Client: My target is DhaM, the phosphotransferase subunit of the PTS-dependent dihydroxyacetone kinase from Lactococcus lactis subsp. lactis: MTYGIVIVSHSPEIASGLKKLIREVAKNISLTAIGGLENGEIGTSFDRVMNAIEENEADNLLTFFDLGSARMNLDLVSEMTDKELTIFNVPLIEGAYTASALLEAGATFEAIKEQLEKMLIEK

My starting nanobody, numbered sequentially along its chain, is: EVQLVESGGGLVQPGRSLTLSCAASGSIDANDPAGWYRQAPGKQRELVAAIYSSGTNYADSVKGRFTISRDNAKNSIYLQMNSLRPEDTALYYCARFRRRSKGRSYWGQGTQVTVSS

Modelled complex:
């Protein structure tokens, strides 16, 4: 049973910067990050989100997003993929960072989920 | 081969309503997810409404005004658009997606909705 992290942002710069930040503390986890549209503009792309989910090597993905329209693409991809997606309504930076650090340290999915529950927000 | 044909677009005044229809020809699974996208001039295509086996979801900009539905007997999905605004002006596309297919999708040619006084 494999777990990975997926980051979806409306901004290519937010996605790439957050991935770089996470890699400083979580070098070995399966992590994919996508932001923006195909042309690099602000937004989310179904195709790019689908690719990020399928390219992640893990079978069970903890997913994090910045704004509500990114959630719509994640919900749609969740119906289309064979992978198990969990979508967290938590702050993007703190949530993804915390989950990634815990996963790198060998925490169980249940332990990670418990920590993230302390951060829940309405999005 | 699956083909999708949208209809119901047109020119309307702000505050009015339109119903878009999307009929599928060919073999399609009634439980596959479906959605309505729109593309305004100079902008990228955005998902505005989606319907799944377990429910529906909407972009914030259309919540409370747009309703997606489907009629499996007619292989059709619909978008009821109420309280239309000029910013809803776009080419609207119907899309269908194959469950557990790594992103296989089917698209219509689009129907134009123009909201102007």
């Amino acid at each position: 049973m494999t777990y990975g992290i997926v980051i979806v942002s409306h901004s290519p710069e937010i996605a790439s910067g957050l991935k770089k930040l996470i890699r400083e503390v979580a070098k070995n986890i399966s992590l994919t990050a996508i932001g923006g549209l195909e042309n690099g503009e602000i937004g989310t792309s179904f195709d790019r989100v689908m690719n990020a989910i399928e390219e992640n090597e893990a079978d069970n993905l903890l997913t994090f997003f910045d704004l509500g329209s990114a959630r719509m693409n994640l919900d749609l991809v969740s119906e289309m993929t064979d992978k198990e997606l969990t979508i967290f309504n938590v702050p993007l930076i703190e949530g993804a960072y915390t989950a990634s650090a815990l996963l790198e340290a060998g925490a169980t999915f249940e332990a990670i989920k418990e920590q993230l529950e302390k951060m829940l927000i309405e999005k | 081969e699956v083909q999708l044909v949208e209809s119901g677009g047109g020119l309307v005044q702000p505050g009015r309503s339109l119903t878009l229809s999307c009929a599928a020809s060919g073999s399609i699974d009634a439980n596959d997810p479906a959605g309505w996208y729109r593309q305004a001039p100079g902008k990228q295509r955005e998902l505005v409404a989606a319907i799944y086996s377990s429910g529906t979801n909407y972009a914030d900009s259309v919540k409370g005004r747009f309703t997606i539905s489907r009629d499996n007997a007619k292989n059709s999905i619909y978008l009821q658009m109420n309280s239309l605004r000029p910013e809803d002006t776009a080419l609207y596309y119907c899309a269908r997606f194959r469950r557990r297919s790594k992103g296989r999708s089917y698209w219509g040619q689009g129907t134009q909705v123009t909201v102007s006084s």

Where does it sit?

Consultant: On a mostly helical site, where target F46, M72, L76 and M80 offer hydrophobic surface beside acidic D75, E79 and D82. Binder P33 in CDR1, Y52 and N57 in CDR2, much of CDR3, and framework Q44 and L47 meet the target. Every structure and binding effect here is computed rather than measured.

Client: What do R99L and S101G do to the interaction?

Consultant: They loosen it greatly in the prediction, so the starting design remains our reference, the best so far. Binder R99 forms a salt bridge with target E79, and binder S101 shares a backbone hydrogen bond with target M80. The candidate has no reliable pose, but leucine cannot pair with an acid, which may explain the loss.

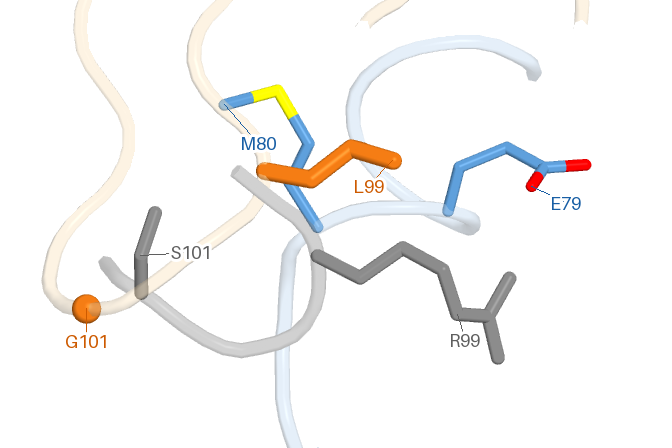
R99L and S101G beside target E79 and M80, with old side chains gray, new ones orange and target residues blue. In every panel, a dashed line is a polar contact in that particular model; the text follows the consensus of the predictions, so the two can differ.

Client: How does the candidate with S53Y, R98I and R99H compare with the reference?

Consultant: Its predicted affinity falls short. Binder S53 and R98 only graze target E79 and M80, respectively. The new placement is uncertain; histidine, shorter and mostly neutral, probably replaces arginine poorly, though any of these edits could contribute.

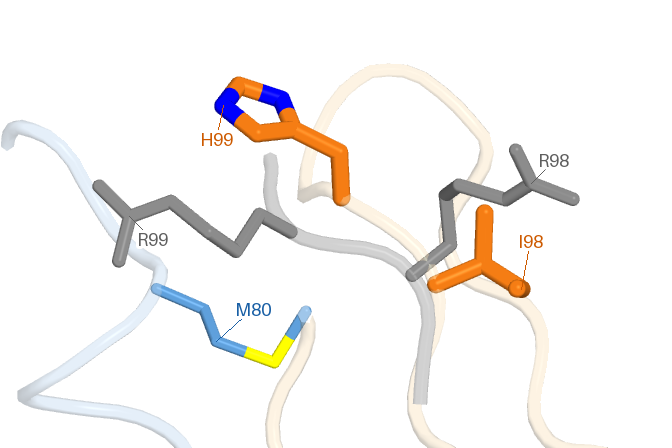
R99H and R98I near target M80, with the old binder laid onto the new pose.

Client: Do N57V, K102R and G103R enhance binding?

Consultant: No, they reduce predicted binding. In the reference, binder N57 rests against target M72, binder K102 against target E54, and binder G103 brushes target F46, M50 and M80. Without a dependable new pose, the contacts cannot explain the loss.

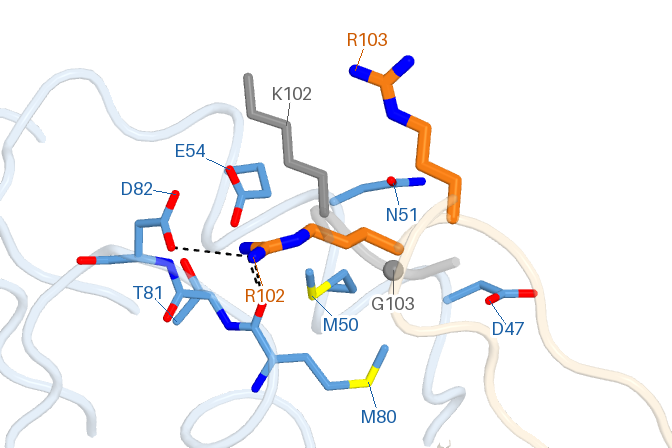
K102R and G103R with target D47, M50, E54 and M80.

Client: What does R99L alone do to the interaction?

Consultant: It loosens the modelled interaction sharply, leaving no trustworthy pose. This isolates binder R99: leucine offers hydrocarbon but no charge for target E79, so arginine's charged, hydrogen-bonding tip probably matters.

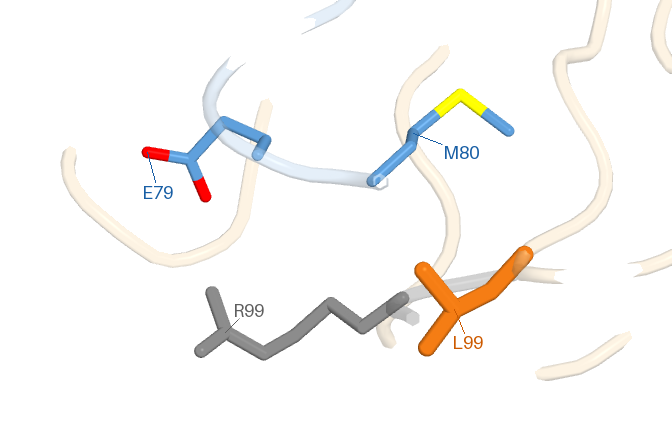
R99L beside target E79 and M80.

Client: How does F97V compare in affinity?

Consultant: It is predicted to fall far short of the reference. Binder F97 nestles against target F46, L76 and M80. The candidate cannot be placed reliably; valine is also hydrophobic, but probably too small to span that patch.

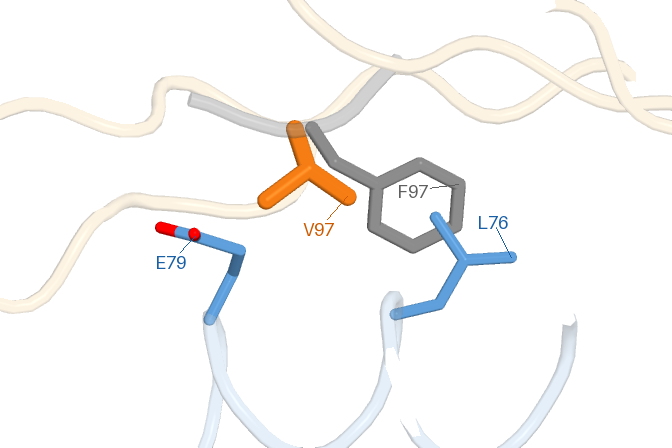
F97V near target L76 and E79, with the old binder laid onto the new pose.

Client: Does combining Y52L, N57V and K102R enhance binding?

Consultant: No, computed binding is essentially unaltered, and the reference stays. Binder L52 covers target D75, L76 and E79 as tyrosine does, suggesting the ring is dispensable. Binder V57 retains only a glancing contact with target M72, while binder R102 adds a salt bridge to target E54. Gains and losses may cancel.

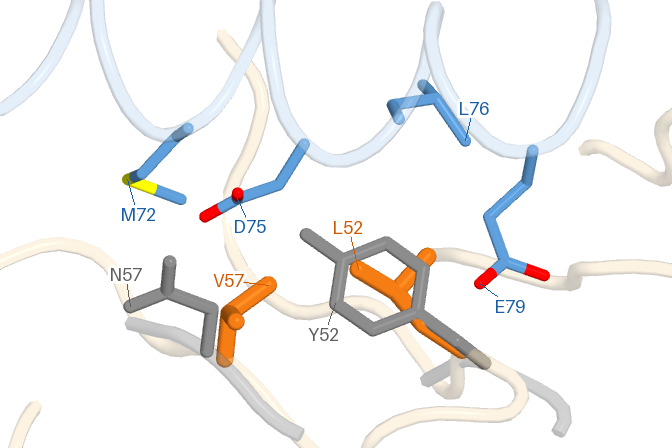
Y52L and N57V with target M72, D75, L76 and E79.

Client: What happens to the interaction with R98M and R99V?

Consultant: It is expected to loosen greatly. Binder R98 only skims target M80, whereas binder R99 pairs with target E79. No convincing pose emerges, and losing that pairing is the likelier cause, given R99L.

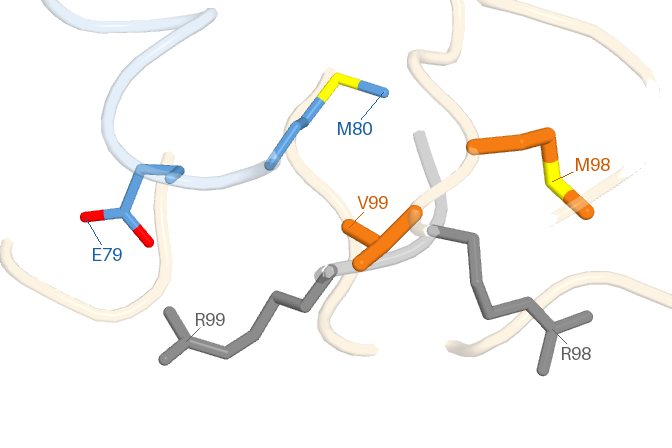
R99V and R98M beside target E79 and M80.

Client: How does G103R alone compare with the reference?

Consultant: It outperforms it in predicted affinity and becomes the new reference. Glycine lightly touches target F46, M50 and M80, yet arginine makes no lasting contact. Elsewhere, binder S54 gains a hydrogen bond to target E79, and binder R99 now lies against target M80 and pairs with target D82. Binder R100 loses its backbone bond to target M80. Replacing flexible glycine may reshape the loop, an indirect benefit not seen alongside N57V and K102R.

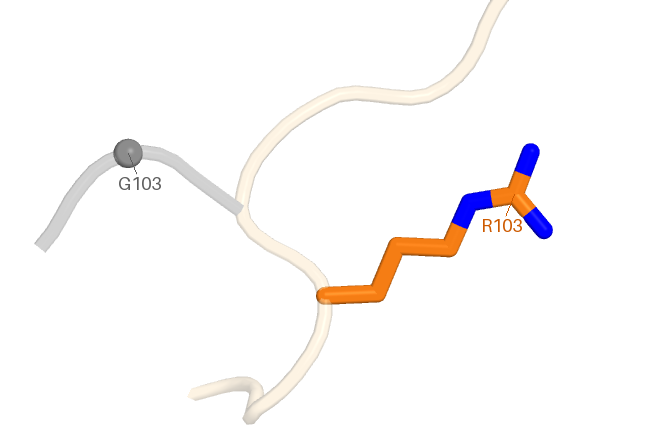
G103R, with the old binder laid onto the new pose and no target residue close enough to draw.

Client: Do A59M, R99H and R104G enhance binding?

Consultant: No, they reduce predicted binding severely, and the pose is unresolved. Binder A59 hardly reaches target M72, but both arginines are engaged: binder R99 with target M80 and D82, binder R104 with target M50 and N51. Removing both plausibly costs reach and charge on an acidic surface.

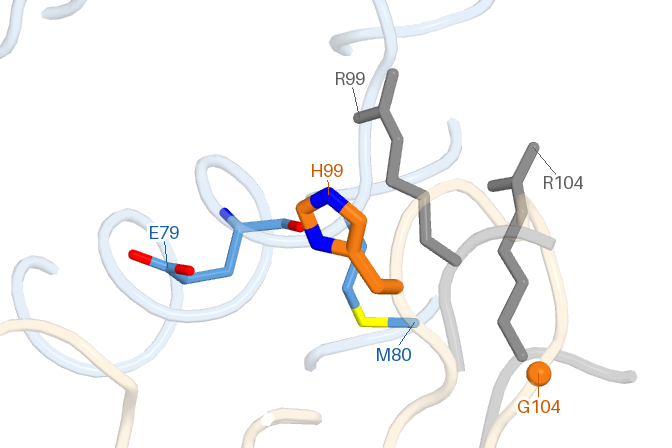
R99H and R104G with target E79 and M80, the old binder laid onto the new pose.

Client: What do Y52L, N57G and K102R do to the interaction?

Consultant: They loosen it in the model. Binder L52 keeps contact with target L76 and E79 and adds D75, while binder position 102 stays unengaged. Binder N57 lies against target M72 and hydrogen-bonds to target D75; glycine gives up most of that, making it the likeliest culprit, though not an isolated one.

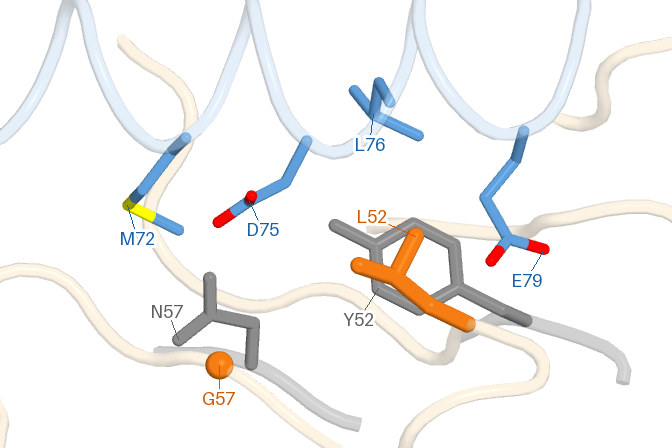
Y52L and N57G with target M72, D75, L76 and E79.

Client: How does the candidate with N57Y and R99D compare?

Consultant: Its computed affinity falls far below the reference, with no credible pose. Aspartate puts a negative charge where binder R99 pairs with target D82, so repulsion is plausible. Tyrosine may also disrupt binder N57's hydrogen bond to target D75.

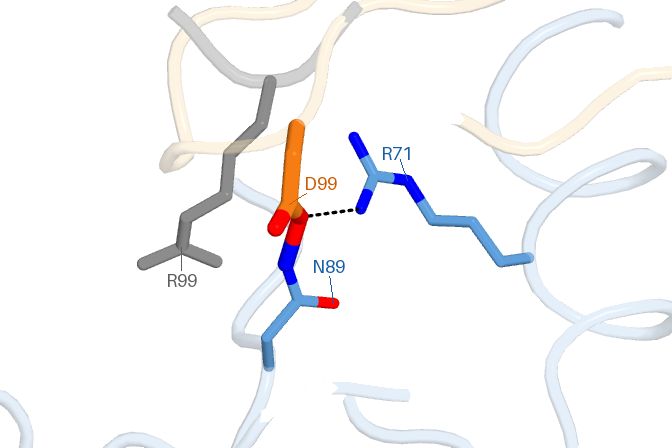
R99D with target R71 and N89, the old binder laid onto the new pose.

Client: Do Y52L, S53R and S105R enhance binding?

Consultant: Yes, they enhance predicted binding greatly, and all three join G103R in the reference. Binder L52 adds target D75 to its contacts with L76 and E79. Binder position 53 goes from grazing target E79 to hydrogen-bonding it through the backbone, as binder S54 now does too. Binder position 105 stays against target F46 and trades a hydrogen bond with target D47 for a salt bridge. Added positive charge probably suits these acids, but no single edit can take the credit.

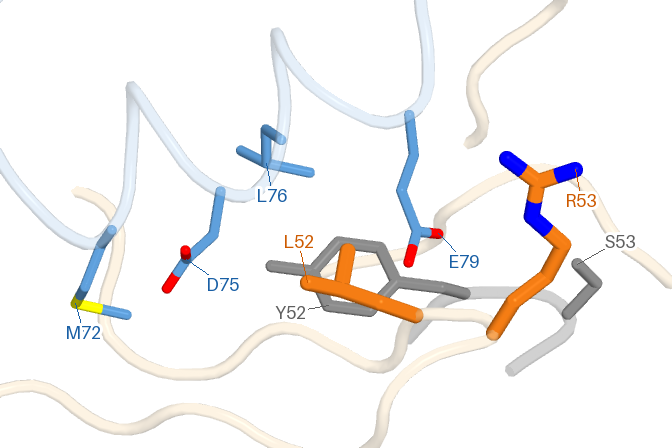
Y52L and S53R with target M72, D75, L76 and E79.

Client: What do K102R and R105I do to the interaction?

Consultant: They tighten it slightly in the prediction, and both carry forward. Binder position 102 has no stable contact before or after. Binder I105 still meets target F46, a good partner for a hydrophobic side chain, but loses the salt bridge to target D47. Binder R104 picks that up, which may compensate.

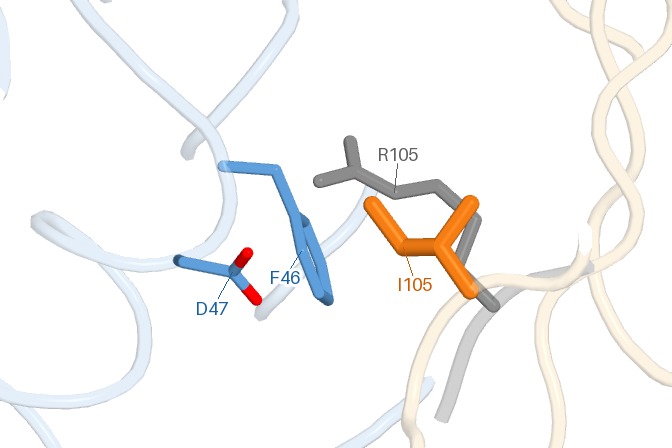
R105I beside target F46 and D47.

Client: How does L52R compare with the reference?

Consultant: It matches it closely in predicted affinity, so leucine stays. Arginine keeps the packing against target D75, L76 and E79 and adds a salt bridge to E79. However, binder R99 loses its bridge to target D82, possibly offsetting the gain.

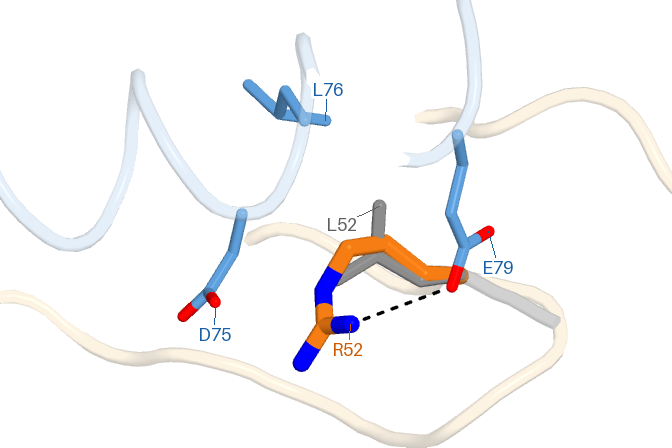
L52R beside target D75, L76 and E79.

Client: Which design is best overall?

Consultant: The one carrying Y52L, S53R, K102R, G103R and S105I, with a confidently modelled interface and far better predicted binding than the start: EVQLVESGGGLVQPGRSLTLSCAASGSIDANDPAGWYRQAPGKQRELVAAILRSGTNYADSVKGRFTISRDNAKNSIYLQMNSLRPEDTALYYCARFRRRSRRRIYWGQGTQVTVSS

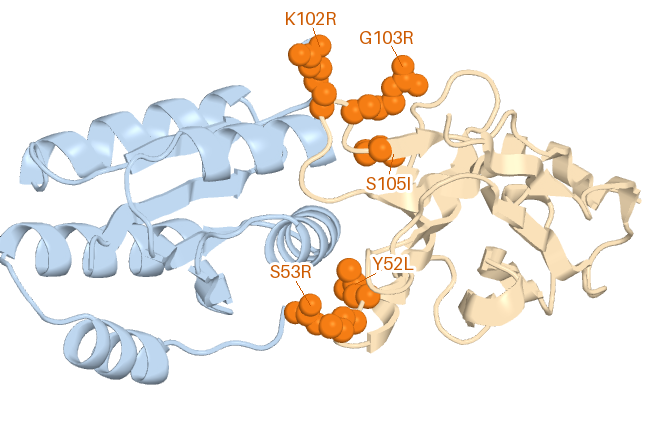
The whole final complex, target pale blue and binder pale orange, with side chains that differ from the start as orange spheres.

Client: What does this target want from a binder?

Consultant: The predictions favor a hydrophobic center bordered by positive charges and hydrogen-bond donors. The clearest preferences are binder F97, a large aromatic over target F46, L76 and M80, and binder R99, reaching target E79 and D82. Binder R104 pairs with target D47, while binder I105 covers target F46. In CDR2, binder N57 supplies a polar side chain for target D75, the backbone at binder 53 and 54 bonds to target E79, and binder 52 accommodates tyrosine, leucine or arginine. Arginine at binder 103 appears to help indirectly.

They disfavor shrinking F97 to valine, replacing R99 and, less certainly, putting glycine at binder 57 or 104. An extra salt bridge need not improve predicted binding when other contacts give way.